# Side-chain substitutions in a minibinder against a DUF6985 protein

The target was a DUF6985 domain-containing protein from an unclassified Agarivorans, and the sequence used may represent just one domain. Its binding site combined a hydrophobic strand surface with acidic loops and neighboring helical residues.

Target sequence: MNVNDELFGCLEYDDSWIGAVSLPFFSEVREAELVIECYEGEEITELQKRSFRHLLLDPTALMSEVNDKIFAHYKESYQEYRTKFGIDARDELAPEINSTDEMISIIDLKTVFLPQAPESNMYLGIIYTCSWEPELGLGVKVVNGSIQVGTQDLVL

Starting binder, 72 residues: SEEREERLRFIAEKFPRSILPRQLLELVRNLGDPTPGERVEIRRGIRKIKYFIRFKPEVPPDVREEVEKLAQ

The target's strands presented Ile18, Val35, Phe113 and Ile127, with Leu136 and Leu156 on nearby loops. Its acidic groups included Asp15, Glu33, Glu37, Glu133, Glu135 and Asp153. The binder approached mainly through its third helix and the segment from Phe15 to Leu20.

All structures and binding effects described here were inferred by computation, and none was observed experimentally. Each round altered the template, meaning the best binder so far, and was judged against it.

## Round 1: R17M and K48Q

Binder Arg17 lay near target Lys84, formed a salt bridge with Glu133 and contacted Glu135 and Leu136. Binder Lys48 rested against target Leu156. Substituting methionine and glutamine was predicted to be strongly deleterious, and no reliable complex emerged. Removing two positive charges opposite an acidic site may have been responsible, but their effects could not be separated.

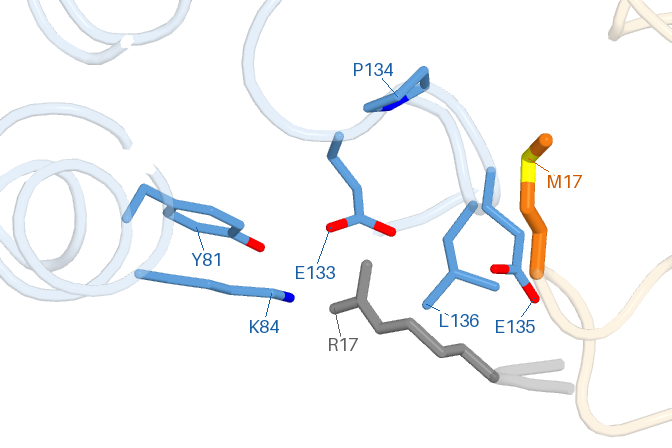
R17M laid onto the template's pose near target Lys84, Glu133 and Glu135, with the old side chain gray, the new one orange and target residues blue. In every panel, a dashed line is a polar contact in that particular model; the text counts only contacts that most of the models share.

## Round 2: Y51R

Tyr51, in the binder's third helix, hydrogen-bonded to target Ser16 and packed against Val35, Glu37, Phe113 and Leu156. Arginine here was predicted to be deleterious. It kept most of these partners and formed a salt bridge with Glu37, but lost Val35, while binder Phe55 lost target Phe113. The ion pair apparently could not replace an aromatic ring on this hydrophobic surface.

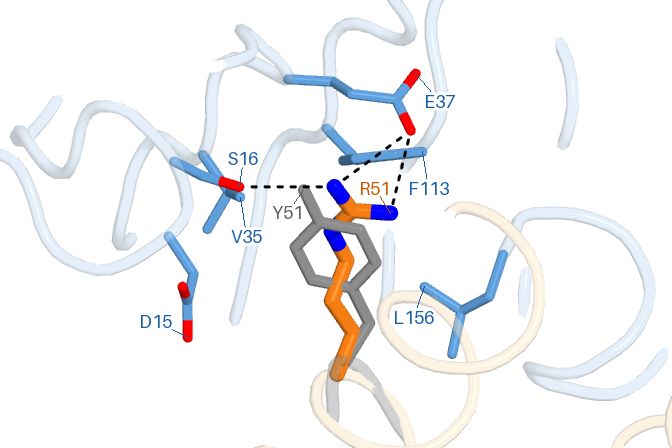
Y51R beside target Ser16, Val35, Glu37 and Phe113.

## Round 3: Y51R and K56H

The same Tyr51 substitution was paired with histidine at binder Lys56, a loop residue that hydrogen-bonded to the backbone of target Glu135. The prediction was again deleterious. His56 bonded to the backbones of both Pro134 and Glu135, but Arg51 still missed Val35, which probably remained the liability.

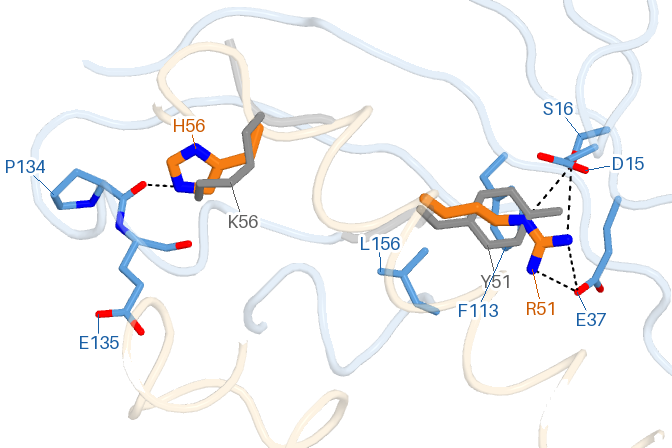
Y51R and K56H with target Glu37, Phe113, Pro134 and Glu135.

## Round 4: F15R and L20R

Binder Phe15 packed against target Glu135, and Leu20, in the second helix, against Asp153. Changing both to arginine was predicted to be severely deleterious, leaving no credible pose. Although both residues faced acids, their nonpolar packing may have mattered more than an opposite charge.

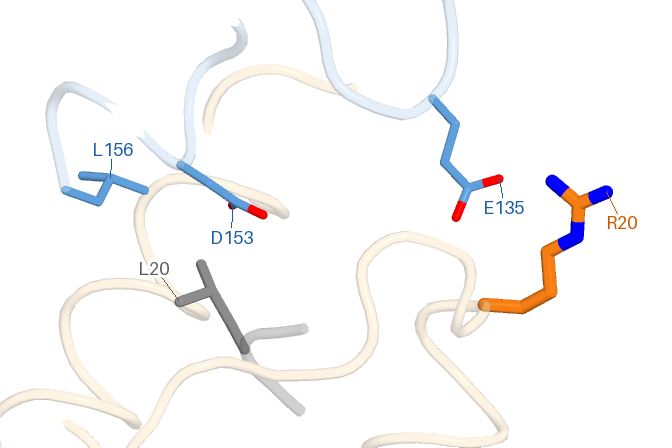
L20R superimposed on the template's pose near target Asp153 and Leu156.

## Round 5: K56N

Binder Lys56, with its hydrogen bond to the target's Glu135 backbone, was replaced by asparagine. This substitution was predicted to be beneficial and entered the template. Asn56 only grazed the target, but binder Phe52 gained packing against Leu136, Ile19 met Asp153, and Ser18 switched its hydrogen bond from Glu135 to Asp153. The shorter side chain may have let its neighbors settle more closely.

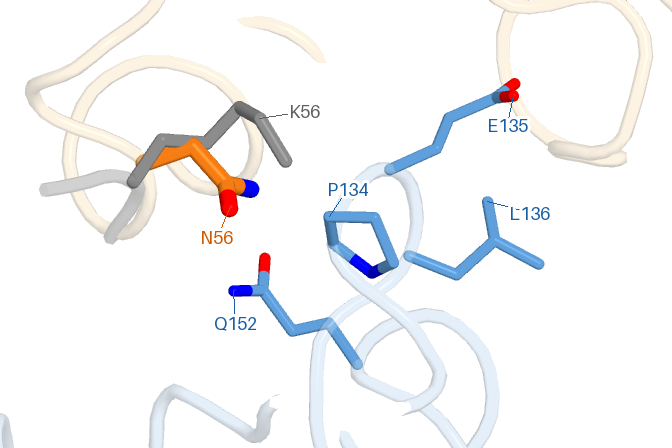
K56N near target Pro134, Glu135 and Gln152.

## Round 6: R43V

Arg43, in the binder's third helix, had no persistent target contact. Valine was predicted to be neutral and was not retained. It also stayed clear of the target, suggesting a peripheral position, although binder Arg47 lost its hydrogen bond to target Ser16.

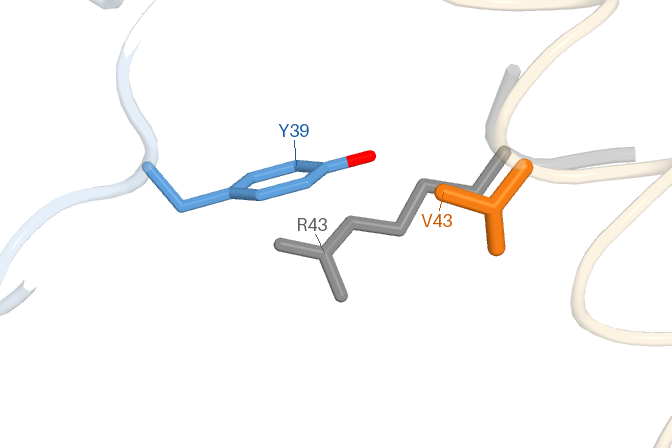
R43V with target Tyr39.

## Round 7: L20G and F52T

In the template, binder Leu20 touched target Asp153 and Leu156, while Phe52 packed against Leu136, Gln152 and Leu156. Together, glycine and threonine were predicted to be highly deleterious. Gly20 made no lasting contact, Thr52 only brushed the surface, and binder Ile19 lost its hold on Asp153. Shrinking two hydrophobic side chains probably left this region underpacked.

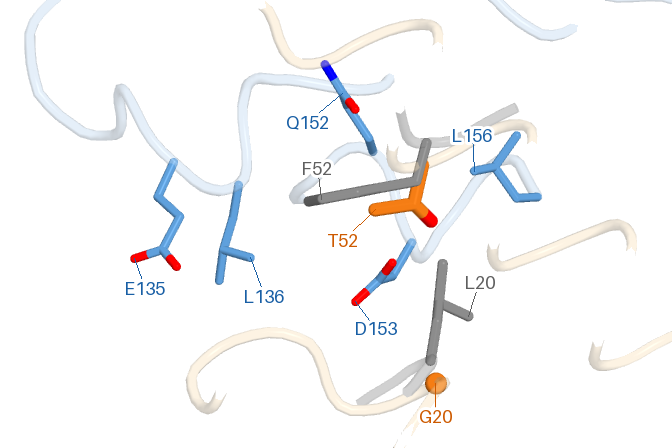
F52T and L20G near target Leu136, Gln152, Asp153 and Leu156.

## Round 8: K48E and F52M

Binder Lys48 and Phe52 both touched target Leu156, with Phe52 also reaching Leu136 and Gln152. Their replacement by glutamate and methionine had a strongly deleterious predicted effect. Glu48 still met Leu156, but Met52 made only a backbone hydrogen bond to Gln152. Lost ring packing, added negative charge near an acidic surface, or both could explain the result.

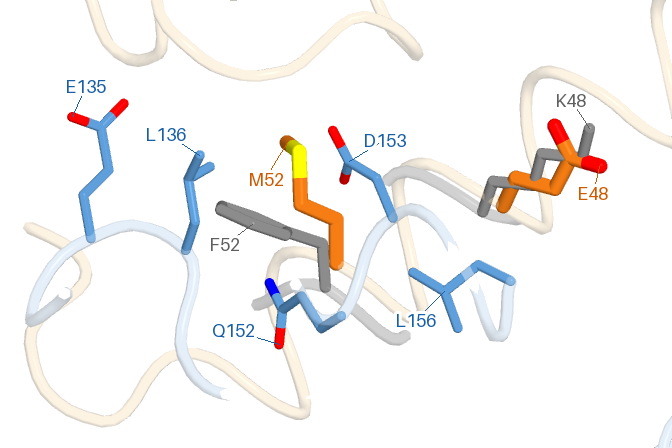
F52M and K48E near target Leu136, Gln152 and Leu156.

## Round 9: F15Y and Q23K

Binder Phe15 lay against target Glu135, whereas Gln23, in the second helix, had no regular partner. Tyrosine and lysine at these positions were predicted to be beneficial, and both were carried forward. Tyr15 kept the same packing, Lys23 made no steady contact, and binder Phe52 lost target Leu156. These contacts did not explain the gain, though added positive charge might suit the acidic target.

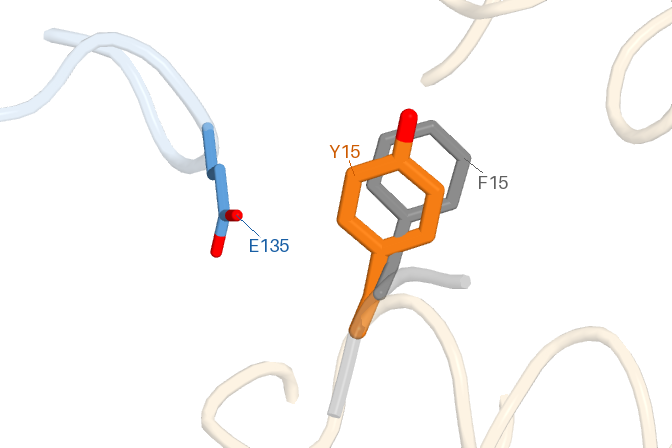
F15Y against target Glu135.

## Round 10: I53V

Ile53, in the binder's third helix, made no sustained contact with the target. Shortening it to valine was neutral in the prediction, so the template kept isoleucine. Val53 likewise had no partner, which probably made the missing methyl group unimportant.

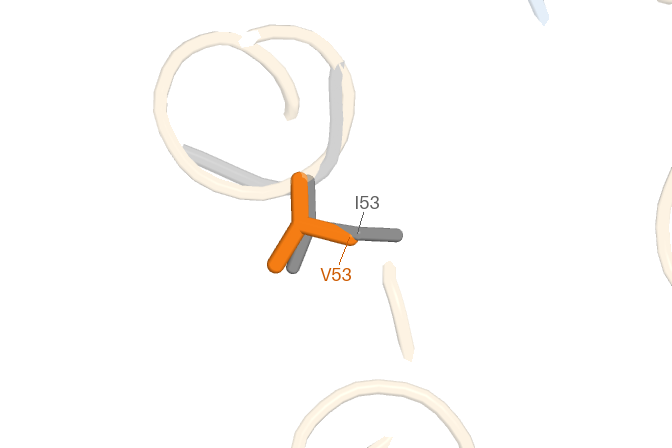
I53V, with no target residue close enough to be drawn.

## Round 11: L20H and R47L

Binder Leu20 packed against target Asp153 and Leu156. Arg47, in the third helix, hydrogen-bonded to target Ser16 and the Asp15 backbone, formed a salt bridge with Glu37 and leaned on Tyr39. Histidine and leucine were predicted to be markedly deleterious. His20 retained only Leu156, and Leu47 only Tyr39. Leucine cannot reproduce arginine's polar network, a plausible cause, but His20 may have contributed.

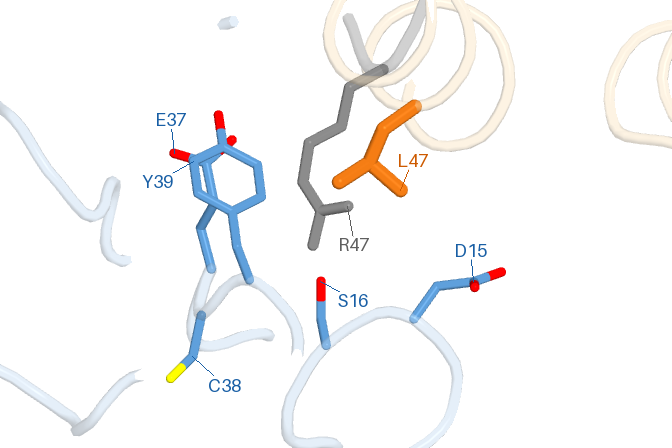
R47L near target Asp15, Ser16, Glu37 and Tyr39.

## Round 12: F52L and P57I

Binder Phe52 now packed against target Leu136 and Gln152, and the loop residue Pro57 against Thr129. A strongly deleterious effect was predicted for leucine and isoleucine in their places. Ile57 preserved the Thr129 contact, but Leu52 merely skimmed the target, and binder Tyr51 lost Val35. Looser packing around position 52 was a likely contributor.

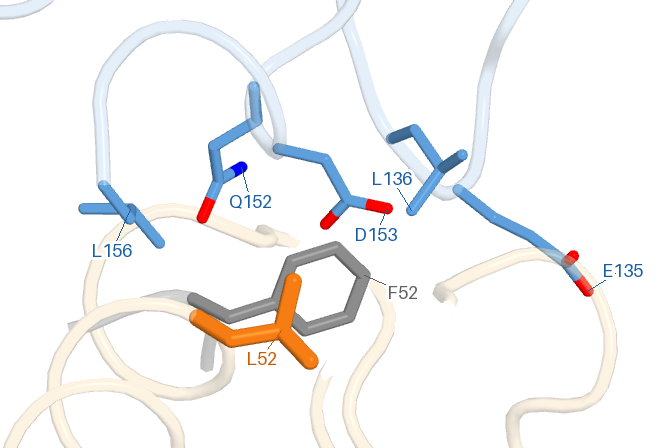
F52L near target Leu136, Gln152 and Leu156.

## Round 13: Y15N and S18Y

In one binder loop, Tyr15 rested on target Glu135 and Ser18 hydrogen-bonded to Asp153. Substituting asparagine and tyrosine, respectively, was predicted to be very deleterious. Asn15 lost steady contact, Tyr18 hardly engaged the target, and binder Ile19 separated from Asp153. The loop may need a ring at position 15, a small residue at 18, or both.

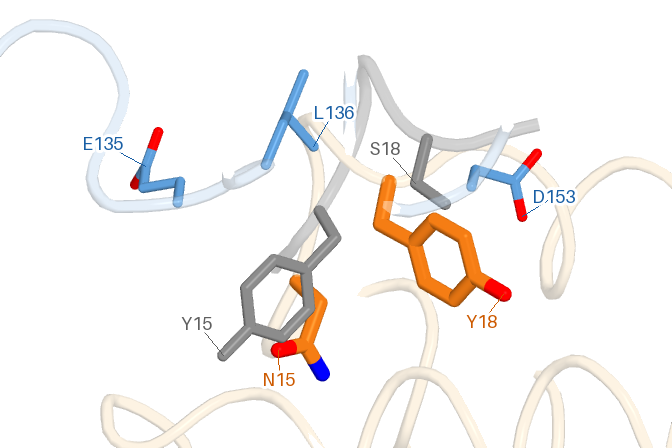
S18Y and Y15N near target Glu135, Leu136 and Asp153.

## Round 14: F52L

Leucine was next tried alone in place of binder Phe52, the partner of target Leu136 and Gln152. It was predicted to be strongly deleterious by itself. Leu52 packed against Gln152 and Leu156 but not Leu136. Elsewhere, binder Tyr15 lost Glu135 and Arg17 lost its salt bridge to Glu133. The phenyl ring therefore seemed to help position the neighboring binder loop.

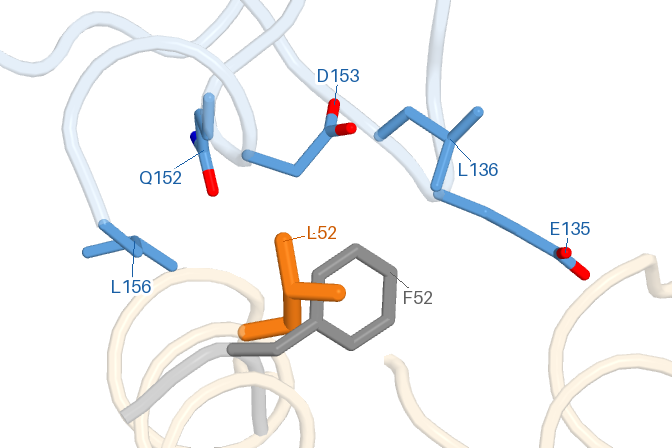
F52L among target Glu135, Leu136, Gln152 and Leu156.

## Round 15: S18N and K48R

Binder Ser18 hydrogen-bonded to target Asp153, and Lys48 touched Leu156. The change to asparagine and arginine was predicted to be deleterious. Arg48 kept Leu156 and added a salt bridge to Glu37, while Asn18 packed against Leu136 and Asp153 without the hydrogen bond. That loss may have outweighed the new ion pair, although neither substitution was tested alone.

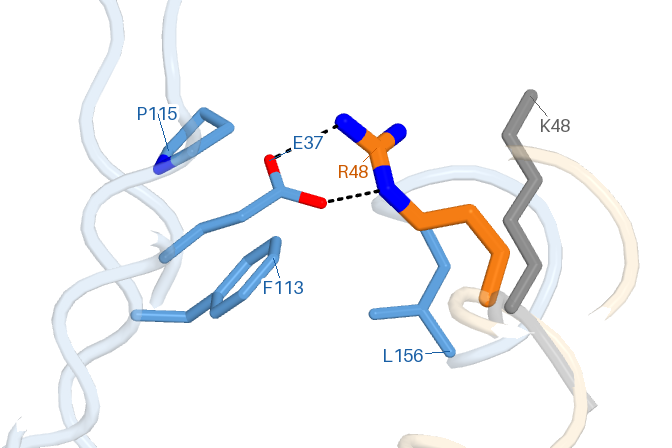
K48R near target Glu37 and Leu156.

## Round 16: I53V and E58N

Neither binder Ile53 nor Glu58, in the loop after the third helix, had a stable target contact. Valine and asparagine together were predicted to be beneficial, and both joined the template. Asn58 hydrogen-bonded to the backbone of target Pro134, and binder Arg54 gained a salt bridge to Asp14. Because I53V alone had been neutral, E58N was the likelier cause, adding a hydrogen bond while removing negative charge near an acidic loop.

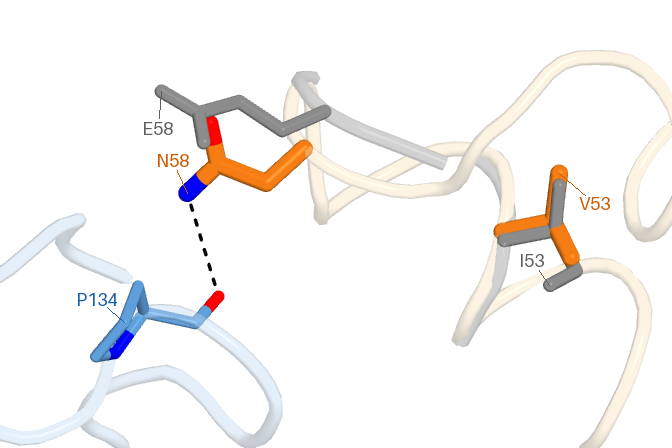
E58N and I53V with target Pro134.

## Round 17: F52I

Binder Phe52 packed against target Leu136 and Gln152 and made a backbone hydrogen bond to the latter. Isoleucine was predicted to be severely deleterious, and no dependable pose was found. As with leucine, hydrophobic character without the reach of a flat ring appeared insufficient.

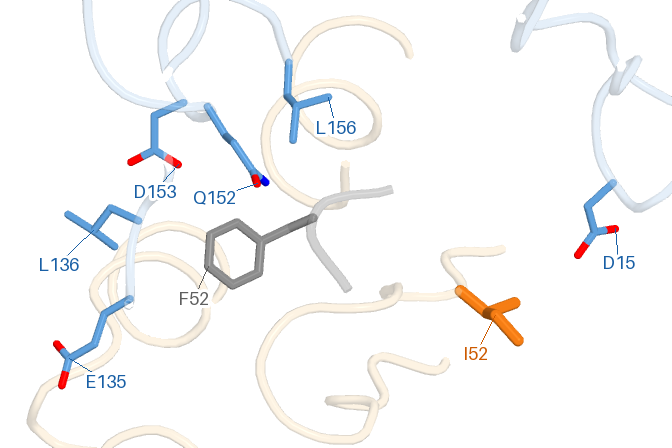
F52I placed on the template's pose near target Leu136, Gln152 and Leu156.

## The resulting design

The best design was the template from round 16, carrying F15Y, Q23K, I53V, K56N and E58N. It was predicted to be a large improvement over the start, with a confidently modelled interface.

Final binder: SEEREERLRFIAEKYPRSILPRKLLELVRNLGDPTPGERVEIRRGIRKIKYFVRFNPNVPPDVREEVEKLAQ

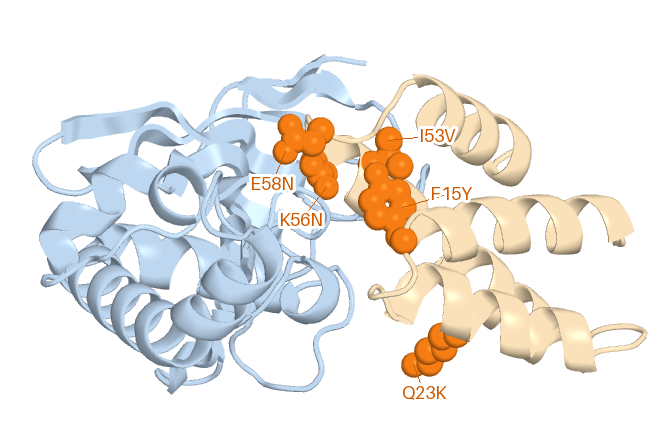
The final complex, with the target pale blue, the binder pale orange and the side chains that differ from the start as orange spheres.

## What this target wants from a binder

The predictions favored an aromatic center on the binder's third helix. Tyr51 covered target Val35 and Phe113, and Phe52 met Leu136 and Gln152. Single substitutions supported both choices. Binder Phe55 also packed broadly across the target's strands, but was never varied.

Around this center, the models favored basic binder residues facing target acids: Arg17 with Glu133 and Glu135, Arg47 with Glu37, Lys50 with Asp15, and Arg54 with Asp14 and Glu33. They also favored a ring at binder position 15, serine at 18 and leucine at 20. These preferences rested on contacts or paired substitutions and were less certain. Small, neutral asparagines suited positions 56 and 58, both bonding to the backbone of the target's Pro134–Glu135 loop in the final model, while positions 43 and 53 tolerated valine.

The predictions argued against nonaromatic residues at position 52, against removing positive charge from the interface, and against trading hydrophobic packing for arginine simply because an acid lay nearby.